The target is a bacterial ATP-binding protein.

Target sequence: MNGGKISFEFRSSLSELDKLHQNLEELGKSLGMSKKTIFQINLAIEEVLSNIILYGYTDKAEHWIKITIWDQNRTLNIRIEDDGIPFNPVEAKVPDLECSLEERQIGGLGCHIMKSLMDDIVYKRLGNKNVLTMKKTIEDT

Starting binder sequence: MKKRLELLKEKILRLFRSIVNFLKETGFLSEEEAEYYFEILDILEKTKPEDLVEAFEELYEELSKTKILKIALFILKKRIDEFKKEVEKQ

Predicted starting complex, target first:
């Protein structure tokens, strides 16, 4: 049960999200995740993907989004890579909210919403790719 | 612009459906209550984006009364506000 690694590749189309959700439901059930945890992970992933699709591409070219999900020590790791412009998909305008650690932009205001869904979120721009990594502790039902 | 508005509409509807389904599967909504919301969402899916703002706001207000899935509701509200601004640019 422990250690499945799955990858999804999308061409920046919302029509492909249904397959992602189906596979994530299957993965979550196989890992013993609660319905709430599966919902939270789906919500976080869809928010990120939607932001990349809606705001991360400035041309008409077809772009890649790659999602890699793996379980390590009861922590689900999710990596989302895209080849769009430099764009942090978790940064959102969150009125009057501040992260408790500091107000760094990459994890500051935008991470507050996502920290309600995920335990850790890191964004990096590496070469021509945006790389977002999220972590969620897997809790039993 | 028109493509962006349709994408925002689709994102909002997908989030509405996800919330209703969660409430049904956890027993907070009965099957009949969930079907009522799904029927509304089916109608809204066929409705032009520029005619959807009030319906989205009303449906959000109904679902927000449950106070379940607060972060999903916050995201939903934020996307509806974004959609409203995009419609106003028409």
């Amino acid at each position: 049960m422990n250690g499945g690694k799955i990858s999804f590749e999308f061409r920046s189309s919302l029509s492909e999200l249904d397959k992602l959700h189906q596979n994530l439901e299957e993965l979550g059930k196989s890992l013993g995740m609660s319905k709430k945890t599966i919902f939270q992970i789906n919500l976080a992933i869809e928010e990120v993907l939607s932001n990349i699709i809606l705001y991360g591409y400035t041309d008409k070219a077809e772009h890649w989004i790659k999602i890699t999900i793996w379980d390590q020590n009861r922590t689900l790791n999710i990596r989302i890579e895209d080849d769009g412009i430099p764009f942090n998909p978790v940064e959102a305008k969150v009125p009057d909210l501040e992260c408790s650690l500091e107000e760094r932009q990459i994890g500051g205001l935008g991470c507050h919403i996502m920290k309600s869904l995920m335990d850790d979120i890191v964004y990096k721009r590496l070469g021509n790719k945006n790389v977002l990594t999220m972590k969620k502790t897997i809790e039993d039902t | 612009m028109k493509k962006r508005l349709e994408l925002l509409k689709e994102k909002i509807l997908r989030l509405f459906r996800s919330i209703v389904n969660f409430l049904k599967e956890t027993g907070f909504l009965s099957e009949e209550e969930a079907e009522y919301y799904f029927e509304i969402l089916d109608i809204l899916e066929k409705t032009k984006p520029e005619d959807l703002v009030e319906a989205f706001e009303e449906l959000y207000e109904e679902l927000s009364k449950t106070k379940i899935l607060k972060i999903a509701l916050f995201i939903l509200k934020k996307r509806i506000d974004e959609f409203k601004k995009e419609v106003e640019k028409q």

All structures and outcomes here are computed by structure prediction rather than measured, and real binding may differ.

## Step 1: position 71

With glutamate in place of Ile71, in the binder's fourth helix, the design outperforms the start in silico. Isoleucine rests against target Ser116 and Leu117. Glutamate keeps the Leu117 contact, reaches target Ile113 and hydrogen-bonds to Ser116. Its carbon stem and polar tip probably suit a patch where a hydroxyl borders nonpolar side chains. This becomes the working design.

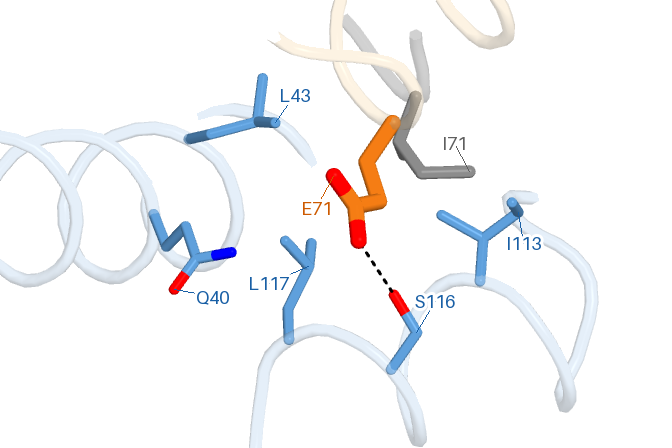
Glutamate in place of Ile71 near target Ile113, Ser116 and Leu117, with the old side chain gray, the new one orange and target residues blue. Each close-up shows one of several predicted models, with close polar atoms joined by dashes; the text counts only contacts that most of the models share.

## Step 2: positions 7 and 82

The binder takes valine in place of Leu7, in the first helix, and leucine in place of Glu82, in the fourth, and the modelled interface deteriorates. Valine retains the contact with target Leu54 and adds target Leu14. Leucine, however, cannot reproduce glutamate's hydrogen bond to target Tyr55, and binder Glu71 and Arg79 also lose hydrogen bonds. These losses may explain the result, though neither swap is isolated. Both are dropped.

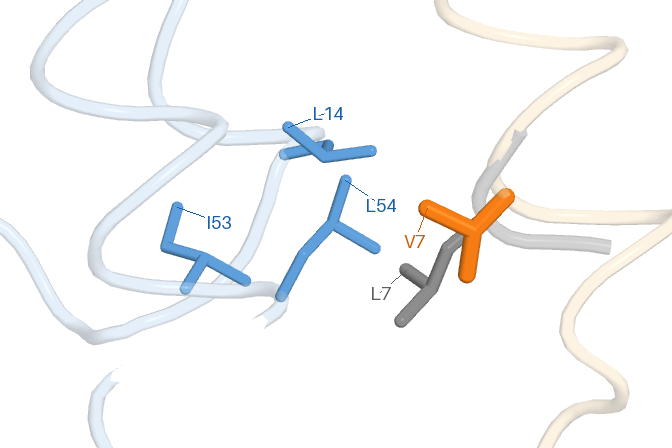
Valine in place of Leu7, beside target Leu14, Ile53 and Leu54.

## Step 3: positions 11 and 19

Alanine in place of Lys11 and valine in place of Ile19, both in the first helix, improve the modelled interface. Lysine's salt bridge to target Glu47 and packing against target Ser50 give way to glancing contacts, while position 19 only grazes target Phe39 either way. Binder Lys78 now pairs with Glu47, and binder Arg79 settles against target Leu54. A smaller residue at 11 may give these neighbors room, although the swaps are tested together. Both join the working design.

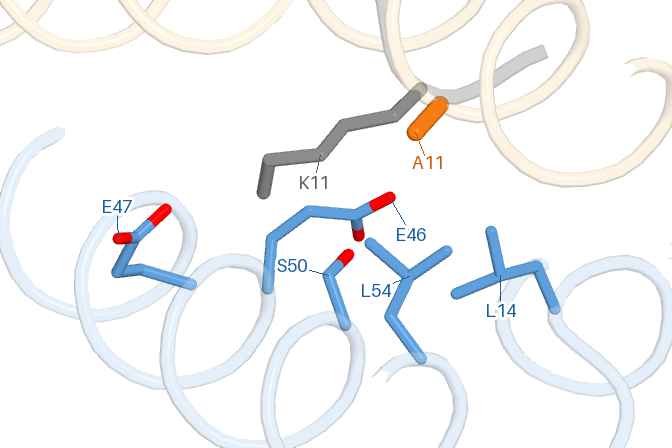
Alanine in place of Lys11, near target Leu14, Glu47 and Ser50.

## Step 4: position 82

Lysine in place of Glu82 underperforms in silico by a wide margin. The hydrogen bond to target Tyr55 disappears, as do those from binder Glu71 to target Ser116 and binder Arg79 to target Asn51. Unlike glutamate, lysine cannot accept a bond from the tyrosine hydroxyl, which may loosen the fourth helix. Glu82 stays.

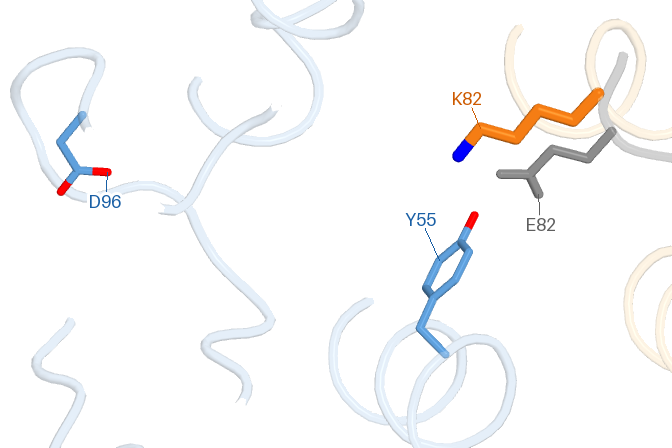
Lysine in place of Glu82, with target Tyr55 and Asp96.

## Step 5: position 10

The modelled interface deteriorates with arginine in place of Glu10. This first-helix glutamate lies against target Leu14 and hydrogen-bonds to the backbone of target Ser15, whereas arginine only brushes Leu14. A carboxylate seems the better partner for that stretch of backbone, and the swap is discarded.

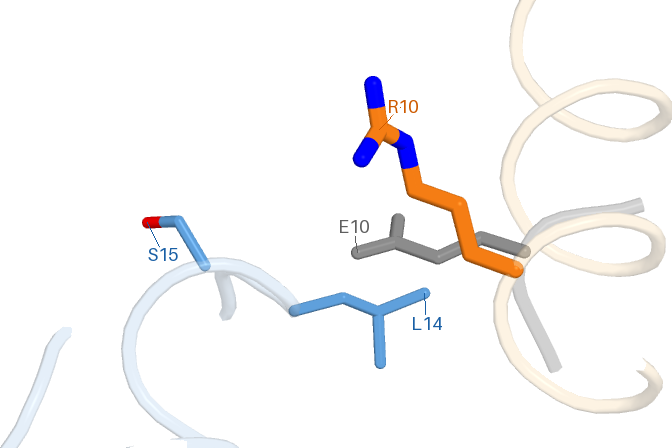
Arginine in place of Glu10, next to target Leu14 and Ser15.

## Step 6: positions 11 and 24

Lysine in place of Ala11, with arginine in place of Lys24, greatly underperforms the working design in silico. Position 24, in the first helix, has no lasting target contact in either form. Lys11 regains target Glu47 and Ser50, but binder Glu10 loses its backbone hydrogen bond and binder Arg79 leaves target Leu54. The restored salt bridge apparently does not compensate, and neither swap is kept.

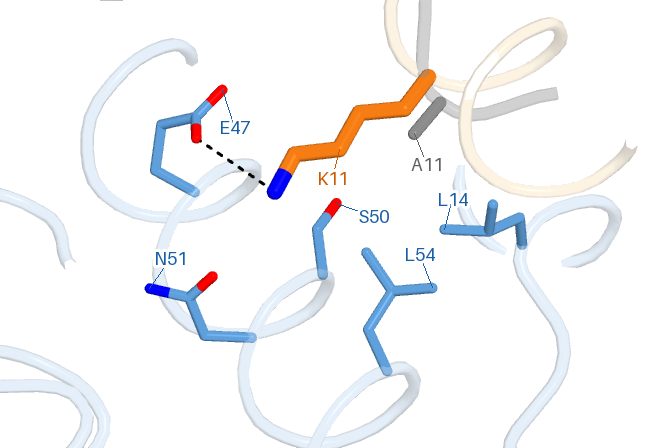
Lysine in place of Ala11, near target Glu47, Ser50 and Leu54.

## Step 7: position 11

With lysine in place of Ala11 as the only swap, the modelled interface deteriorates sharply. Where alanine scarcely meets the target, lysine packs against target Glu46 and Ser50 and forms a salt bridge with Glu46. Binder Arg79 again leaves target Leu54. Lysine alone is therefore enough to cause a large setback, perhaps because its length disturbs how the helices sit. Ala11 remains.

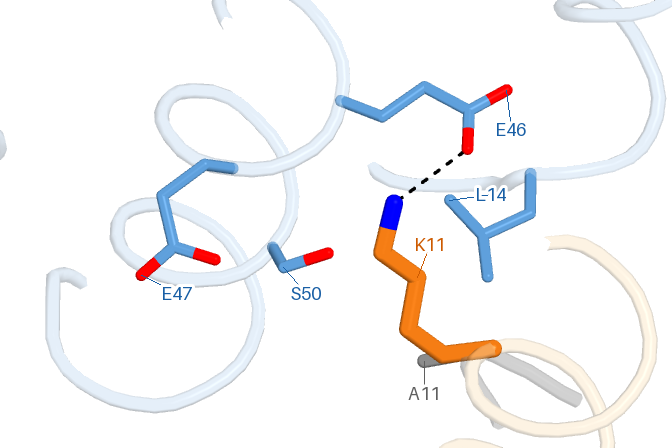
Lysine in place of Ala11, alongside target Glu46, Glu47 and Ser50.

## Step 8: positions 75 and 82

Methionine in place of Ile75, in the fourth helix, and lysine in place of Glu82 together underperform heavily in silico. Methionine keeps isoleucine's contacts with target Leu43 and Glu47 but misses target Ile113. Lysine loses target Tyr55, and binder Arg79 loses target Asn51 and Leu54. Since Lys82 is similarly costly alone, it could account for the decline. The pair is rejected.

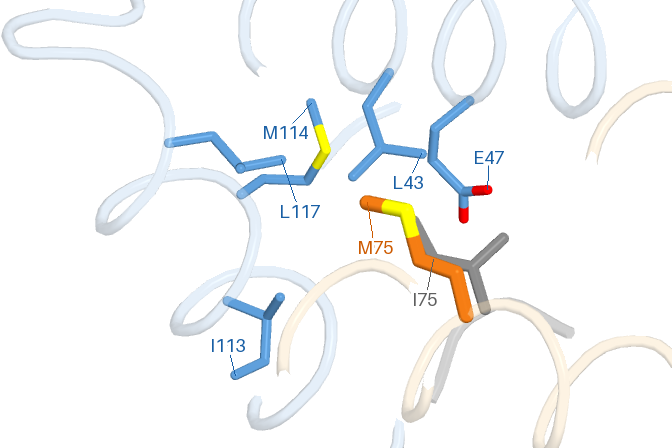
Methionine in place of Ile75, facing target Leu43, Glu47 and Ile113.

## Step 9: positions 18 and 78

Given methionine in place of Ser18 and asparagine in place of Lys78, the binder outperforms the working design in silico. Serine, in the first helix, hardly reaches target Phe39, whereas the long, flexible methionine lies across target Phe39, Asn42, Leu43 and Glu46. Asparagine, in the fourth helix, gives up lysine's salt bridge to target Glu47. The new packing plausibly outweighs that loss, but the two contributions are not separated. Both swaps are carried forward.

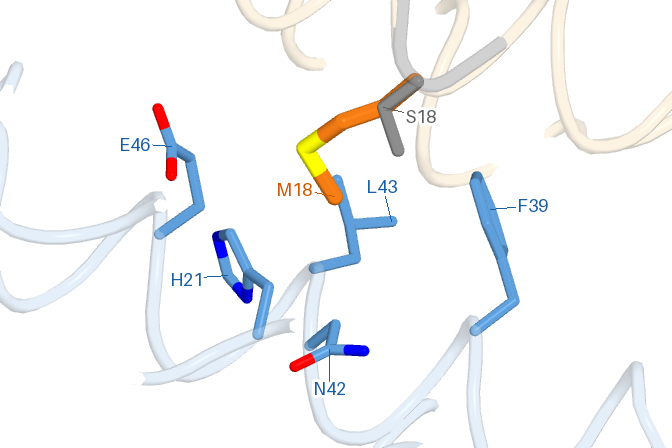
Methionine in place of Ser18, with target Phe39, Asn42, Leu43 and Glu46.

## Step 10: positions 74 and 79

The modelled interface deteriorates severely with tyrosine in place of Phe74 and threonine in place of Arg79, both in the fourth helix. Beforehand, phenylalanine packs against target Ile113, and arginine forms a salt bridge with target Glu47 and a hydrogen bond with target Asn51. The variant cannot be placed reliably on the target, so its contacts are unknown. Threonine is uncharged and probably too short to replace arginine, but either swap could be responsible. Both are dropped.

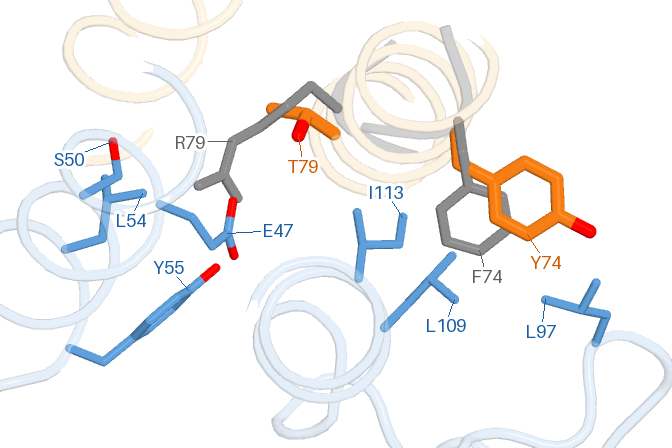
Tyrosine in place of Phe74 and threonine in place of Arg79, with target Glu47, Ser50 and Ile113.

## Step 11: positions 69 and 75

Glutamate in place of Leu69, a loop residue, and methionine in place of Ile75 leave the modelled interface about level. Glutamate still rests on target Phe39, and methionine preserves the contacts with target Leu43, Glu47 and Ile113, although binder Met18 slips off Phe39. Each new side chain seems to offer enough carbon surface to stand in for the old. The working design is unchanged.

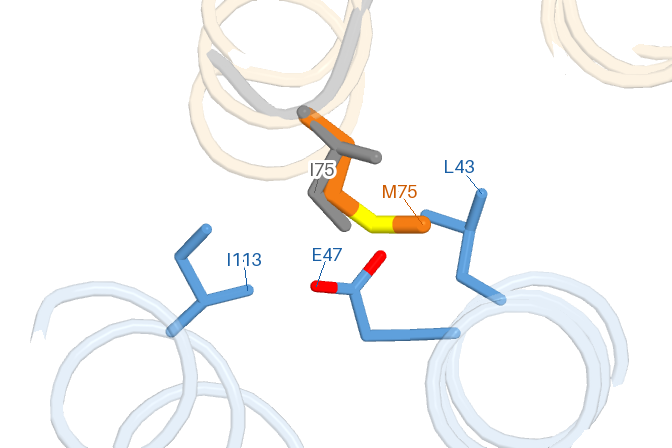
Methionine in place of Ile75, near target Leu43, Glu47 and Ile113.

## Step 12: positions 4 and 14

A variant with leucine in place of Arg4 and isoleucine in place of Arg14, both in the first helix, underperforms in silico. Arg4 hydrogen-bonds to the backbone of target Leu54 and lies against target Tyr55, contacts that leucine largely forfeits. Isoleucine keeps some packing but loses Arg14's salt bridges to target Asp18 and Glu46 and its hydrogen bond to the backbone of target Leu14. Leaving those acids unpaired is a plausible cost, though the swaps are not separated. Both arginines stay.

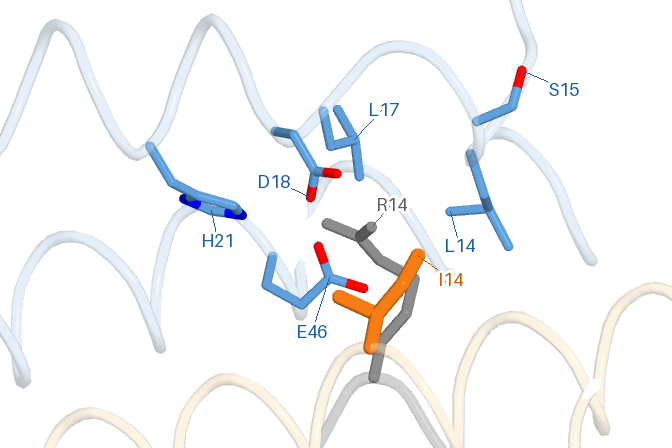
Isoleucine in place of Arg14, among target Leu14, Leu17, Asp18 and Glu46.

## Step 13: position 82

Lysine in place of Glu82, now in a binder carrying Met18 and Asn78, makes the modelled interface deteriorate. It finds target Ile106 but gives up the hydrogen bond to target Tyr55, while binder Arg79 switches from target Asn51 to Ser50. Every replacement of Glu82 so far breaks the Tyr55 and Asn51 bonds together, suggesting that glutamate steadies this region. It is retained.

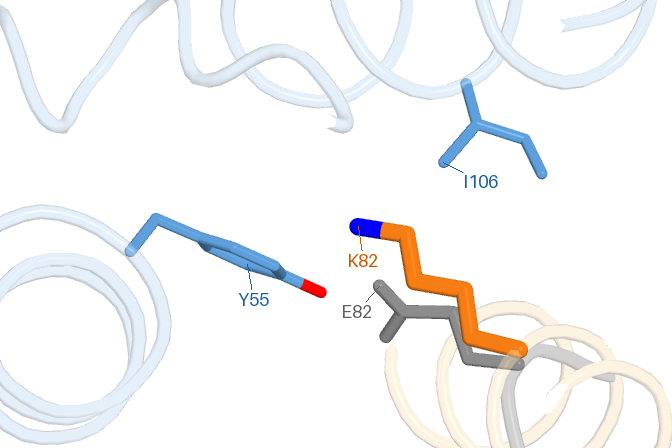
Lysine in place of Glu82, with target Tyr55 and Ile106.

## Step 14: positions 7 and 22

With valine in place of Leu7 and leucine in place of Phe22, the design holds roughly even in silico. Valine maintains the contacts with target Ile53 and Leu54. Leucine, also in the first helix, keeps target Lys35 and Phe39 but releases Lys36, which binder Leu69 picks up. Somewhat smaller nonpolar residues appear tolerable here, but neither is adopted.

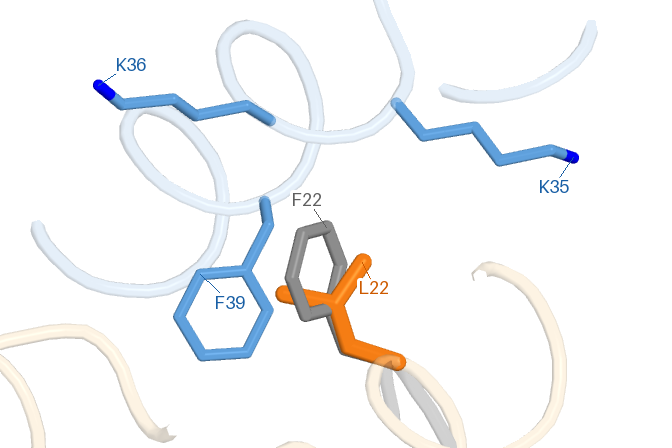
Leucine in place of Phe22, beside target Lys35, Lys36 and Phe39.

## Step 15: position 75

Methionine in place of Ile75, by itself, makes little difference to the modelled interface. Both residues contact target Leu43, Glu47 and Ile113, so this largely nonpolar site seems to accept either shape. The result also points to Lys82 as the main liability in step 8. Ile75 stays.

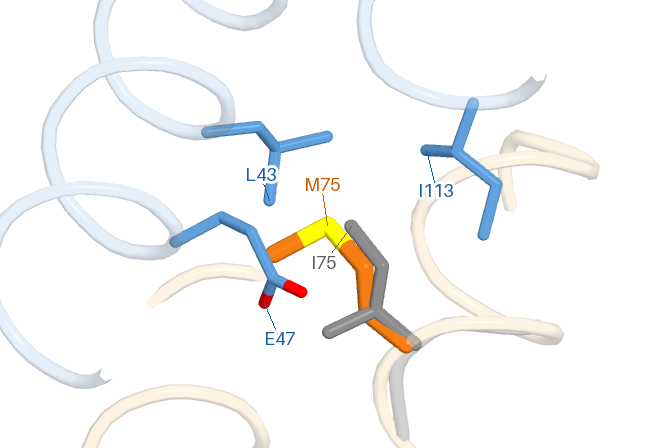
Methionine in place of Ile75, against target Leu43, Glu47 and Ile113.

## Step 16: position 4

Isoleucine in place of Arg4 performs about as well as the working design in silico. Arginine's backbone hydrogen bond to target Leu54 and packing against target Tyr55 fade to light touches. These contacts seem dispensable, which makes position 14 the likelier source of the decline in step 12. The swap is not kept.

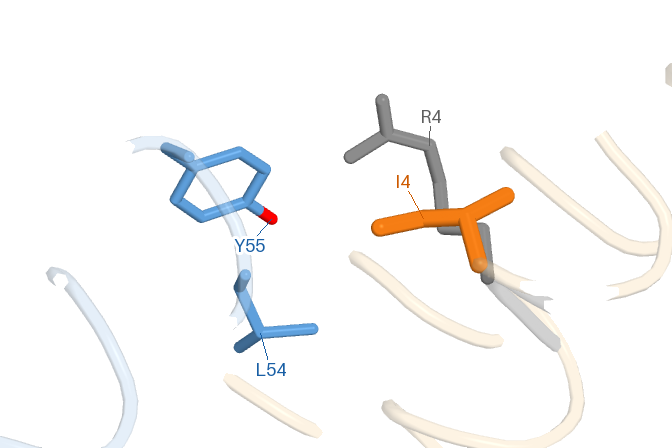
Isoleucine in place of Arg4, near target Leu54 and Tyr55.

## Step 17: position 21

The modelled interface is essentially unchanged by lysine in place of Asn21. This first-helix asparagine has no stable partner on the target, while lysine forms a salt bridge with target Glu25. The pair may be too exposed to water to add much, and Asn21 remains.

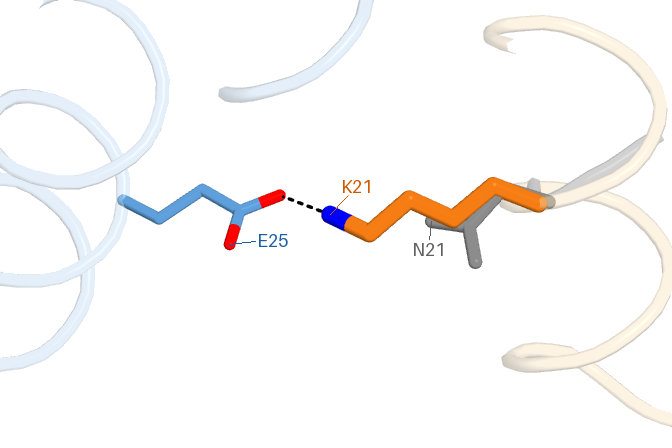
Lysine in place of Asn21, opposite target Glu25.

## Step 18: position 71

Tryptophan in place of Glu71 underperforms in silico. Its ring spreads over target His112, Ile113, Ser116 and Leu117, but glutamate's hydrogen bond to Ser116 is lost. As with the original isoleucine, nonpolar packing seems a poor substitute for that bond. Glu71 is retained.

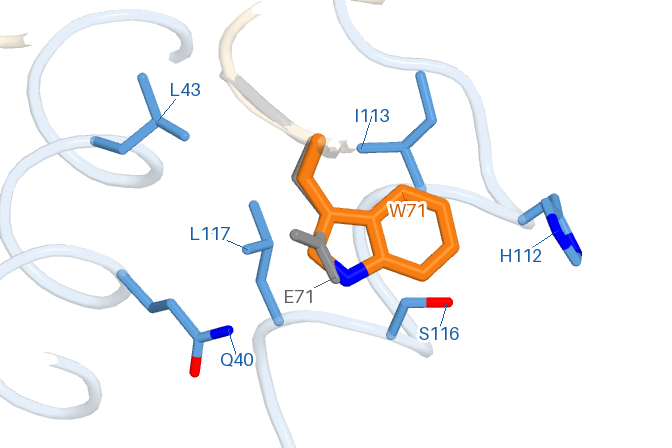
Tryptophan in place of Glu71, with target His112, Ile113, Ser116 and Leu117.

## Step 19: positions 8 and 14

With tryptophan in place of Leu8, in the first helix, and asparagine in place of Arg14, the modelled interface deteriorates markedly. Tryptophan adds target Tyr55 to leucine's contact with target Leu54, but binder Arg4 and Leu7 lose their respective packing on those residues. The short, neutral asparagine keeps only target Leu17 and loses both salt bridges. Crowding and lost charge pairing may each contribute, and both swaps are discarded.

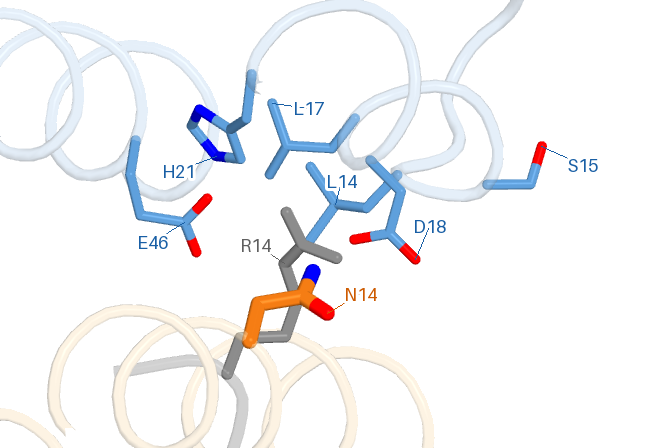
Asparagine in place of Arg14, near target Leu17, Asp18 and Glu46.

## The final design

The best design overall is that of step 9, carrying Ala11, Met18, Val19, Glu71 and Asn78. It far outperforms the start in silico, and its interface is predicted with confidence.

Final binder sequence: MKKRLELLKEAILRLFRMVVNFLKETGFLSEEEAEYYFEILDILEKTKPEDLVEAFEELYEELSKTKILKEALFILKNRIDEFKKEVEKQ

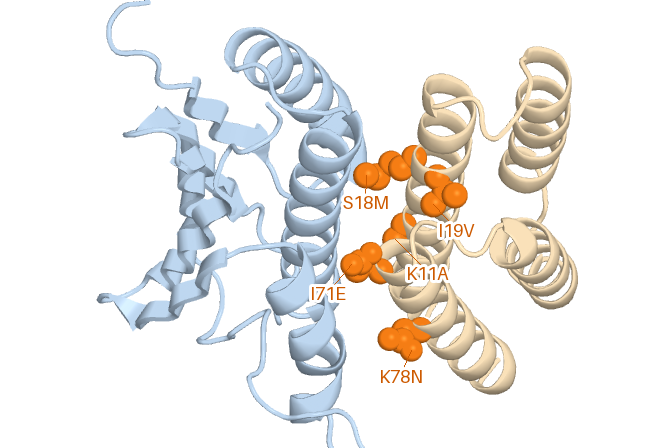
The whole final complex, with the target pale blue, the binder pale orange and side chains that differ from the start as orange spheres.

## What the predictions favor

The predictions favor a binder whose first and fourth helices combine nonpolar packing with well-placed polar groups. Glutamate is preferred at binder position 71, facing target Ser116, at 82, facing target Tyr55, and at 10, beside target Leu14. Arginine appears useful at 14, for target Asp18 and Glu46, and at 79, for target Glu47 and Asn51, although neither is changed alone.

Nonpolar side chains suit binder positions 18 and 22 around target Phe39, positions 74 and 75 at target Ile113, and positions 7 and 8 at target Leu54. There is some latitude at 7, 22 and 75, as there is at 4, 21 and 69, while position 11 fares better with a small alanine.

The swaps to avoid are lysine at 11 or 82, arginine at 10, large nonpolar residues at 71 and, less certainly, short or uncharged ones at 14 and 79. An extra salt bridge or broader contact does not by itself improve the modelled interface.